# Designing a minibinder against a Spirosoma TonB family protein

The target was a TonB family protein from Spirosoma, possibly just one domain of it.

Target sequence: MKTLILSLVAVALSMGQIHAQTLNDDHTFGEVVSKSIRYPELAHQQQKVSEAYVNFKVDAQGKITNMVILNASHVDKSFQQEINRVWQQLPPQSQKYQGDYVLPLSFVLDAKDKIKRAESDASILRQKSGQYTLLKEMVITGYL

Starting minibinder: MFERVFELARNGRADEAFELLQDRIRELFRRGEPSDAQFDEIERALERFIGLLRAALEEEPDDDISEYIQHNLNRLGHVEDARERARARRAA

In silico complex, binder last:
Amino acid sequence: MKTLILSLVAVALSMGQIHAQTLNDDHTFGEVVSKSIRYPELAHQQQKVSEAYVNFKVDAQGKITNMVILNASHVDKSFQQEINRVWQQLPPQSQKYQGDYVLPLSFVLDAKDKIKRAESDASILRQKSGQYTLLKEMVITGYL
Amino acid sequence: MFERVFELARNGRADEAFELLQDRIRELFRRGEPSDAQFDEIERALERFIGLLRAALEEEPDDDISEYIQHNLNRLGHVEDARERARARRAA
Repeated sequence: MKTLILSLVAVALSMGQIHAQTLNDDHTFGEVVSKSIRYPELAHQQQKVSEAYVNFKVDAQGKITNMVILNASHVDKSFQQEINRVWQQLPPQSQKYQGDYVLPLSFVLDAKDKIKRAESDASILRQKSGQYTLLKEMVITGYL
Repeated sequence: MFERVFELARNGRADEAFELLQDRIRELFRRGEPSDAQFDEIERALERFIGLLRAALEEEPDDDISEYIQHNLNRLGHVEDARERARARRAA
């Protein structure tokens, strides 16, 4: 595992990147979501947590469409409203990301907390296996 | 108050620097509402740390570094919201 931050730099001038970035690591998706999404205030006050499986499509023009929270019955409405707000604002993505995705999006109070996944949620992911690219989980922490 | 964070980062100890940065911010908020000057220091530290992480990504892709950038961007947003709430309370 590389733990290089480089400070310095001095660095290892490796040959530059040849690897395709995932959608999560693209500046027009992962960073935009991270800058925009908030732990809902009411959920924070009520000490609520949730893991949401956000399904969406990037179409041939790069537009993000068809957002559905696959496990909505297990996700408090305040989190659903915040996810919907953010997804409605996402800019078009590079057309190279055309496809179908699921993003696990976790709202936890402390970064060390874990949310136990319900078996019905795991079953939903298995049923759709092969129909989407599973993105790396994004974690939103409520405590400053 | 974040000098040790950047000392760790300069020495290539990114995971420790990241964790210490989060701990320092949490401690400042635990002591009470930060002053405007303390908010400035927190925001400047987050922005500086993000810049170092972006430079590291330019040299070599790393999923952990990307996650740290995203986490710090999210924390910066919540810190900015907290500053606005603090200013509203003081103005009222």

Every structure and outcome here came from computing and evaluating models of the complex, and none was measured.

## Helix 4 and the target's N24–K35 stretch

The first variant, A56V with L73G, ranked far lower than the starting design, which remained the baseline, the best design so far. The binder's A56 had only grazed target L4 and I5, whereas L73 had rested against target E31 and K35. The variant could not be placed reliably. Glycine removes a side chain and loosens a helix, making it a plausible but unproven cause.

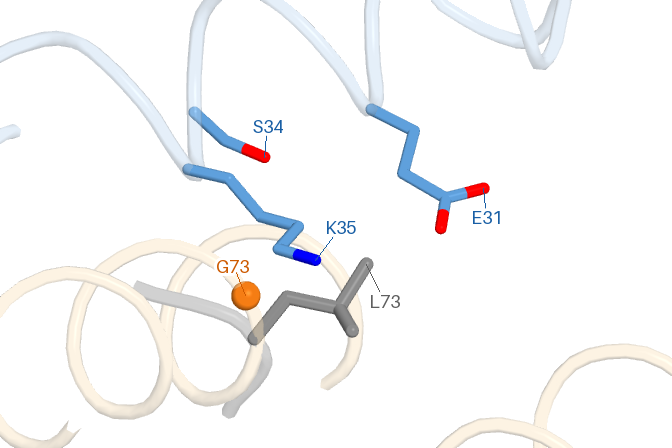
L73G beside target E31, S34 and K35, with the old side chain in gray, the new in orange and the target's residues in blue. The close-ups each come from a single predicted structure, whose polar contacts are dashed; the text counts only contacts that most of the models share.

With S66E, Q70H and H78S, the modelled interface deteriorated. E66 brought a negative charge against target D25. H70 kept glutamine's hydrogen bond to the target's N24 backbone and its contact with G30 and S34, adding E31. S78 gave up target R38 and the Y39 backbone for L144 as the binder shifted. None of the three was adopted here.

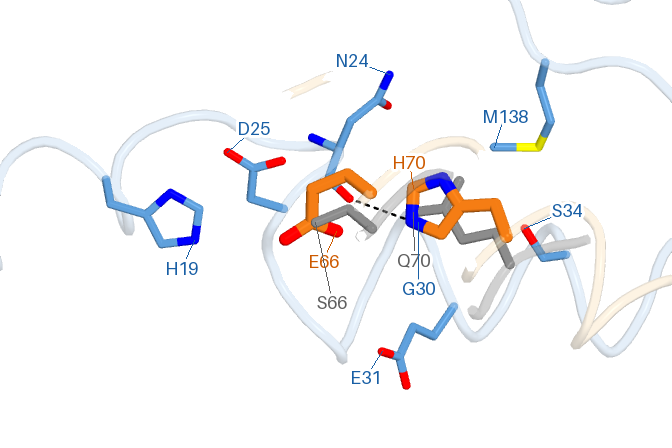
Q70H and S66E among target residues including N24, D25, G30, E31 and S34.

## Helices 2 and 4 at the target's tail

R26D paired with Q70H ranked higher and became the baseline. H70 made the same contacts as in the previous variant, but position 26 moved from target L144 to Y143. In the shifted pose, the binder's R75 did likewise, and H71 hydrogen-bonded to Y143. A tyrosine offers both a broad ring and a hydroxyl, so gathering around it may explain the gain.

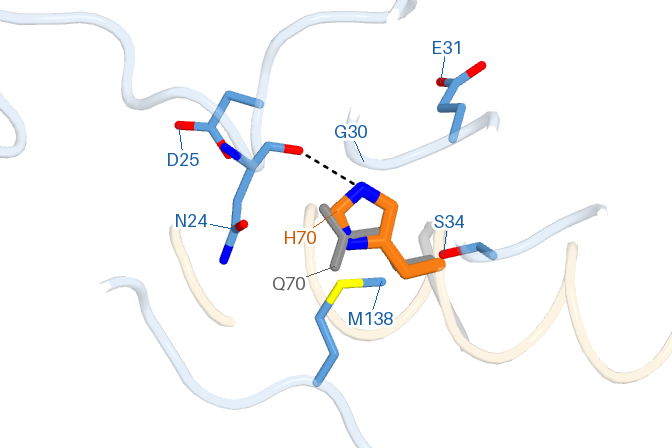
Q70H with target N24, D25, G30, E31, S34 and M138.

Adding R31A, S66E and H78S was expected to help, and all three were carried forward. Position 31 had no lasting target contact either way, and E66 traded a hydrogen bond to target D25 for a like-charge contact. S78 left target R38 and Y39 to hydrogen-bond with the T141 backbone and touch Y143. The binder shifted, losing hydrogen bonds from H70 and H71 but bringing Q22, D23 and I25 to target A111, K112 and Y143, respectively. S66E and H78S had appeared in a lower-ranked variant, so their value may depend on the surrounding sequence.

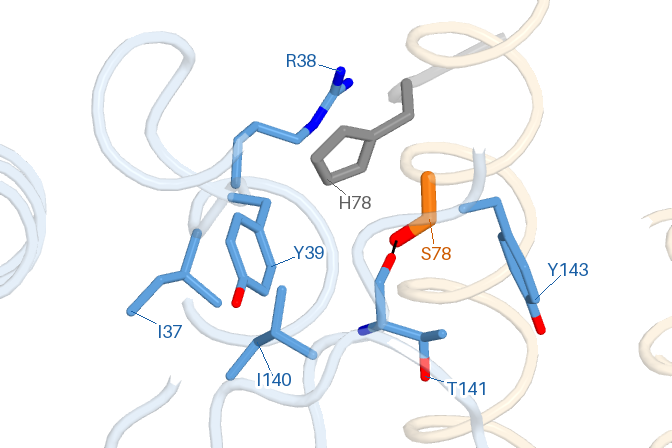
H78S with target I37, R38, Y39, I140, T141 and Y143.

The combination D26S, R75A and A82P was predicted to destabilize the complex severely, and no dependable pose emerged. D26 had touched target A111, R75 had hydrogen-bonded to Y143, and A82 had lain against that same tyrosine. Removing the arginine or putting proline into helix 4 could each have disrupted this site.

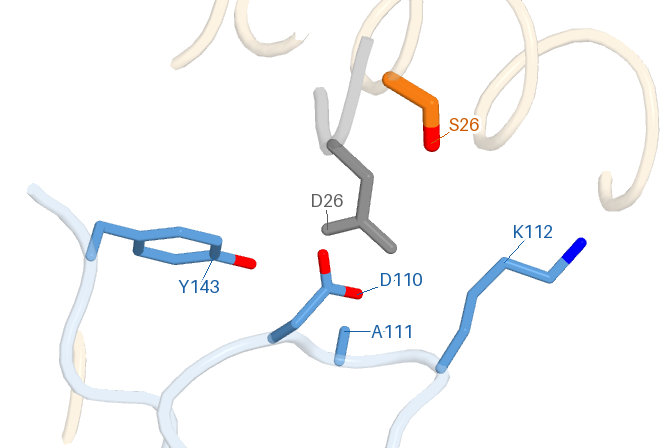
D26S, laid onto the earlier design's pose, near target D110, A111, K112 and Y143.

## The middle of the interface

R54S, N74F and G77Q together gave what was expected to be a much weaker binder. S54 lost the salt bridge to target E31, while Q77 reached K35. F74 spread across target V33, S34, I37, M138 and I140, but could not reproduce asparagine's hydrogen bonds to the S34 and I37 backbone. The pose shifted. Extra hydrophobic contact apparently did not repay the lost polar pairings.

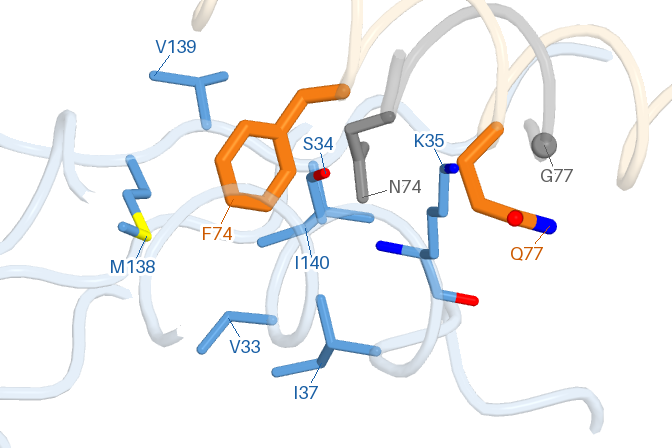
N74F and G77Q among target residues including S34, K35, I37, M138 and I140.

## The edges of the interface

I25P alone ranked far lower. Isoleucine had leaned on target Y143, and proline made no persistent contact. As the binder moved, Q22 left target A111 and D23 lost its salt bridge to K112. Proline lacks the backbone NH that a helix needs, so distortion of helix 2 probably compounded the loss.

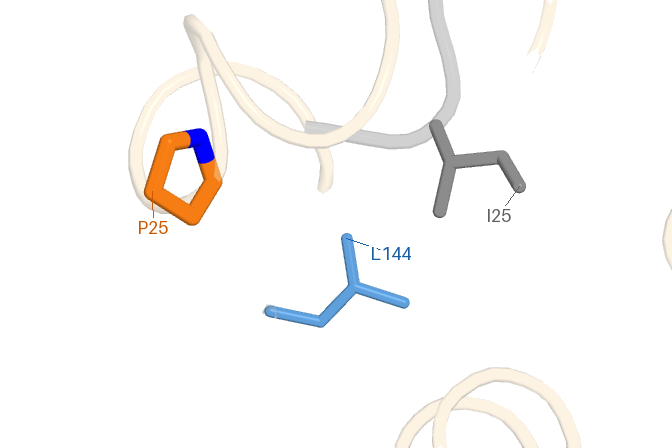
I25P, with the old binder laid onto the new pose, near target L144.

Another single mutation, R89Y, was expected to hurt badly. The binder's R89 had contacted the target's terminal L144, and tyrosine did not. The pose changed, stripping Q22, D23 and I25 of their target contacts. A long, flexible, positive side chain may suit the chain end better than a rigid ring.

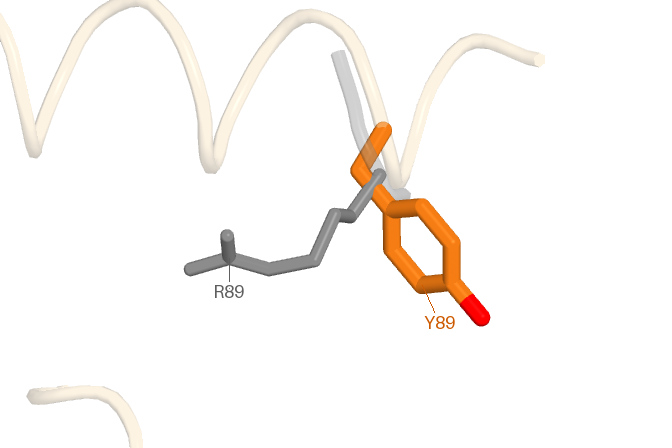
R89Y, with the old binder laid onto the new pose and no target residue close enough to draw.

D36E left the ranking essentially unchanged and was not kept. Neither acid engaged the target consistently, and the charge was conserved. The binder's D26 did slip off target A111, with no evident cost.

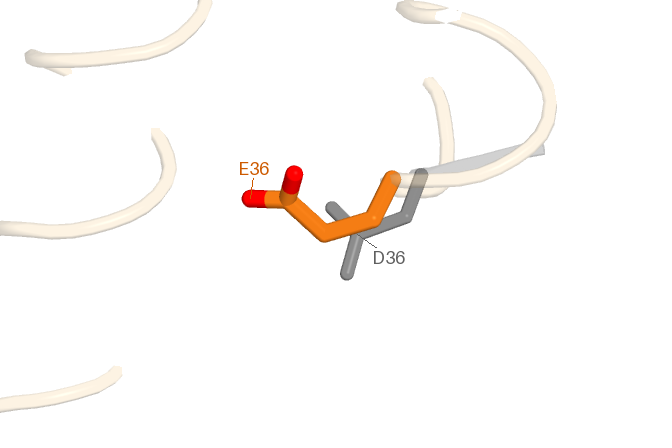
D36E, with no target residue close enough to draw.

## The target's D110–K112 loop

With Q22R, the modelled interface improved, giving a new baseline. Arginine touched target A111 just as glutamine had, and the gains lay elsewhere. The binder's D26 now hydrogen-bonded to the backbone of A111 and K112, and the G77 backbone bonded to target R38. Arginine may have helped seat the neighboring aspartate against the loop.

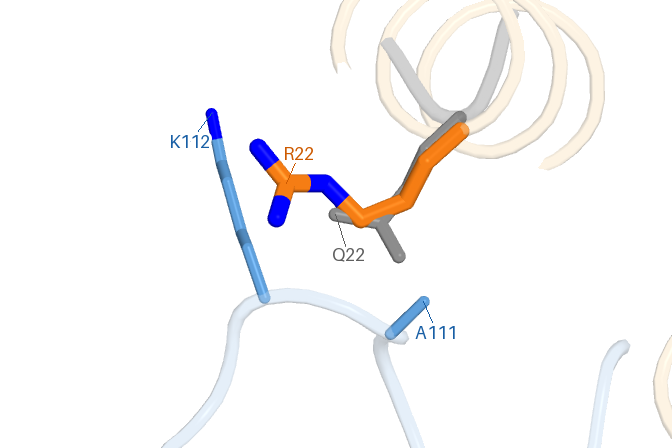
Q22R beside target A111 and K112.

## Polar contacts along helices 2 and 4

The pair E66Q and R85E ranked far lower, and its placement on the target was uncertain. Q66 removed a like charge near target D25, which would ordinarily seem harmless. R85, however, had formed a salt bridge with target E41, lain against H44 and hydrogen-bonded to the Y143 backbone. Reversing that charge was the likelier source of trouble.

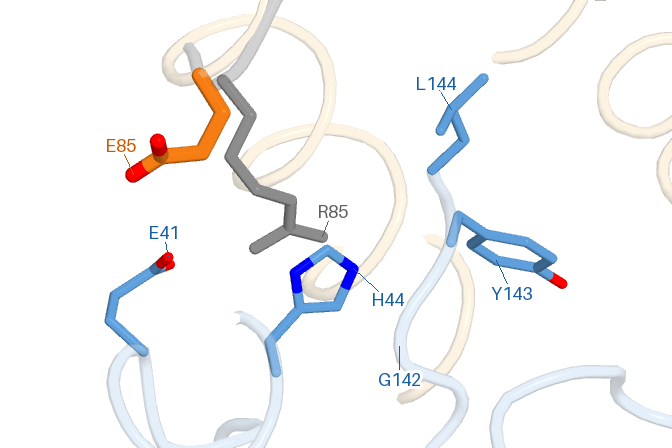
R85E, laid onto the earlier design's pose, near target E41, H44, G142, Y143 and L144.

D26N with H70Q was predicted to destabilize the complex greatly. N26 lost aspartate's hold on the target's A111–K112 backbone, although it no longer faced D110 with a like charge. Q70 left target G30 and E31 and merely brushed S34 and M138. The binder's A82, R85 and R89 also lost contacts with the target's tail. A carboxylate accepts backbone hydrogen bonds more strongly than an amide, which may account for part of the decline.

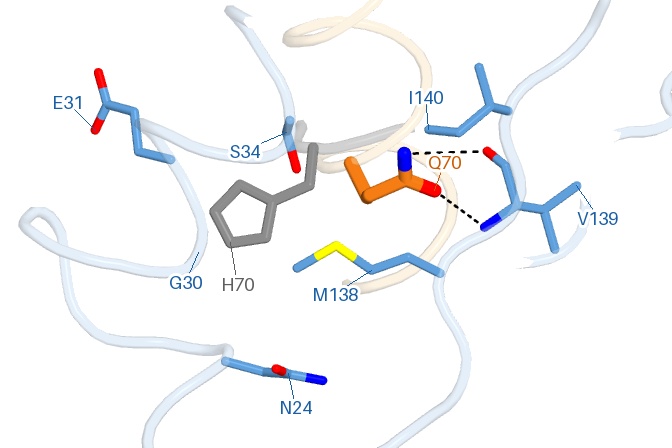
H70Q among target residues including G30, E31, S34 and M138.

E66A, L73F and G77R were together expected to make a weaker binder. A66 still touched target D25, now without repulsion, and F73 retained leucine's contacts with E31 and K35. R77 replaced a backbone hydrogen bond to target R38 with an arginine-to-arginine contact, the most obvious liability of the three.

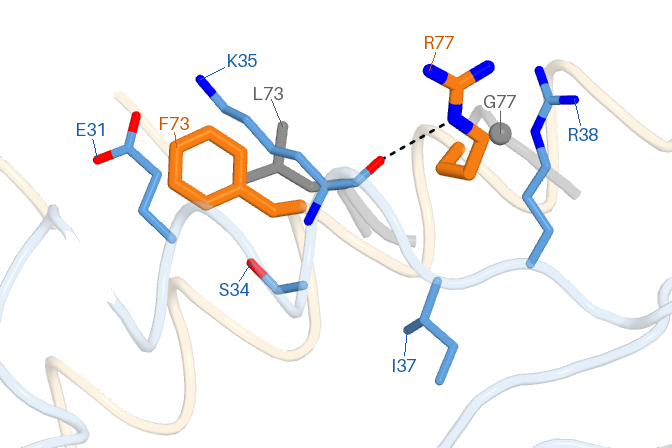
L73F and G77R with target E31, S34, K35, I37 and R38.

The modelled interface deteriorated sharply with D26E, S78D and R89Y. D78 kept the hydrogen bond to target T141 and added a salt bridge to R38, while Y89 bonded to the L144 backbone. But the longer E26 lost its bonds to the A111–K112 backbone, and the binder's R22, I25 and D64 lost contacts too. Since R89Y had already ranked far lower alone, neither new acid could be judged separately.

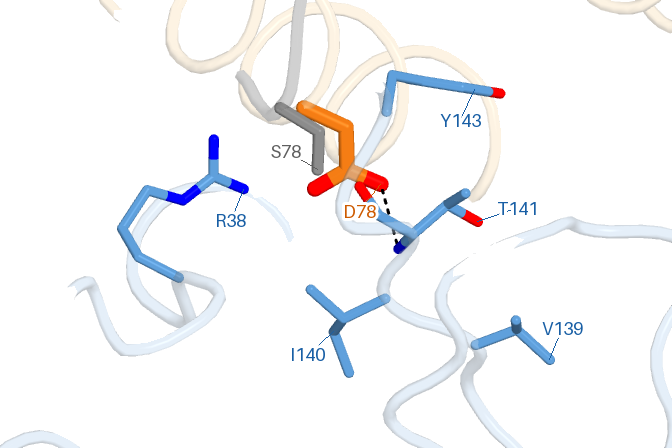
S78D with target R38, V139, I140, T141 and Y143.

I69M with R85Q was expected to hurt substantially. Position 69 only skimmed target E31 before and after, whereas Q85 lost all of arginine's contacts with E41, H44 and Y143. The binder shifted, and R22 and I25 came away from the target. Both replacements of R85 thus accompanied steep declines, suggesting that its charge and reach mattered.

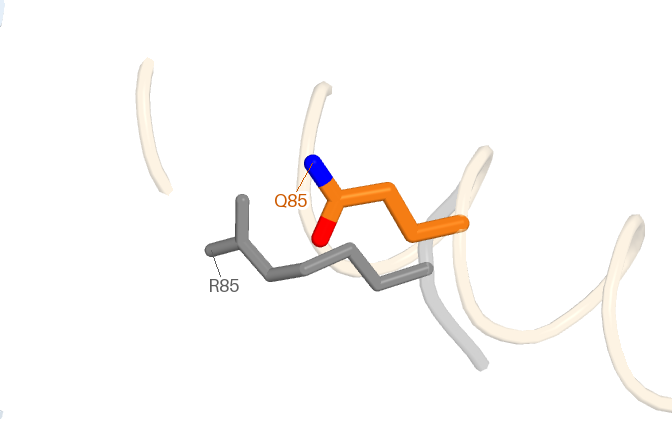
R85Q, with the old binder laid onto the new pose and no target residue close enough to draw.

R54Y, D64H and D81N ranked far lower, leaving the baseline in place. Each removed a salt bridge: Y54 kept just a hydrogen bond to target E31, H64 lost K136, and N81 simply rested against R38. The binder's D26 also let go of the A111–K112 backbone. Relieving like charges near target K35 and E41 apparently could not compensate.

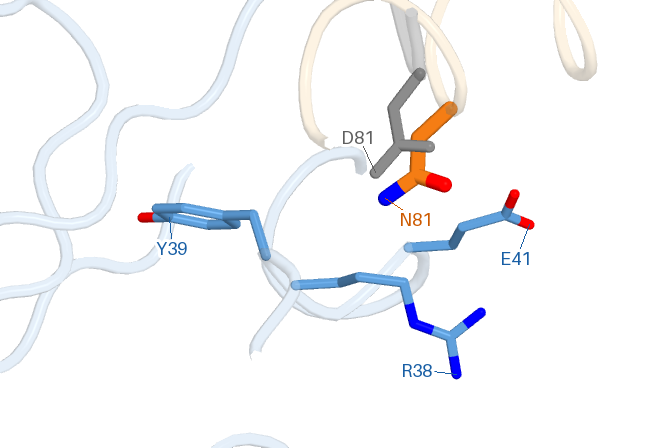
D81N with target R38, Y39 and E41.

## The complete interface

The best design was the Q22R variant, which also carried R26D, R31A, S66E, Q70H and H78S. It ranked far higher than the start, with a confidently predicted interface.

Final minibinder: MFERVFELARNGRADEAFELLRDRIDELFRAGEPSDAQFDEIERALERFIGLLRAALEEEPDDDIEEYIHHNLNRLGSVEDARERARARRAA

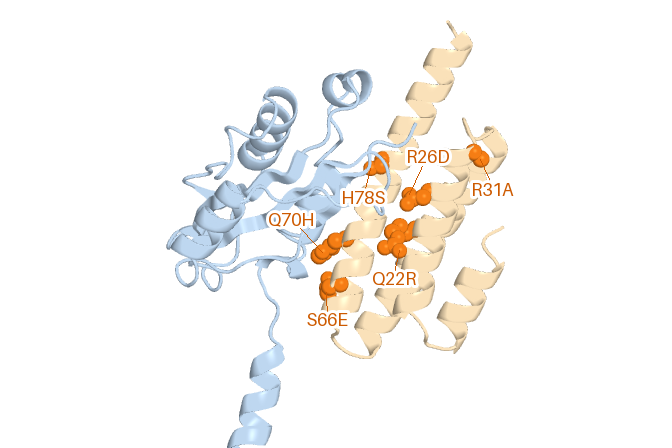
The whole final complex, with the target in pale blue, the binder in pale orange and side chains that differ from the start as orange spheres.

The predictions favored a binder that held the target along helix 4 and met its tail and D110–K112 loop with helix 2. Target Y143 was the hub, surrounded by the binder's I25, F29, R75, S78, V79 and A82. At the loop, the models preferred arginine at binder position 22 and a short carboxylate at 26 to accept backbone hydrogen bonds.

Along helix 4, they favored histidine at 70 and leucine at 73 against the target's G30–K35 stretch, asparagine at 74 to bond with the S34 and I37 backbone, glycine at 77 beside R38, and arginine at 89 against L144. Complementary charges completed the surface: binder R30, R54 and R85 paired with target D110, E31 and E41, binder D64 and E67 with K136, and binder D81 with R38.

The predictions disfavored prolines in the contacting helices, aromatic replacements at 74 or 89, a positive charge facing target R38, and giving up salt bridges to relieve nearby like charges. Most of these preferences were inferred from combined mutations; the gain from Q22R and the costs of I25P and R89Y were each seen in isolation.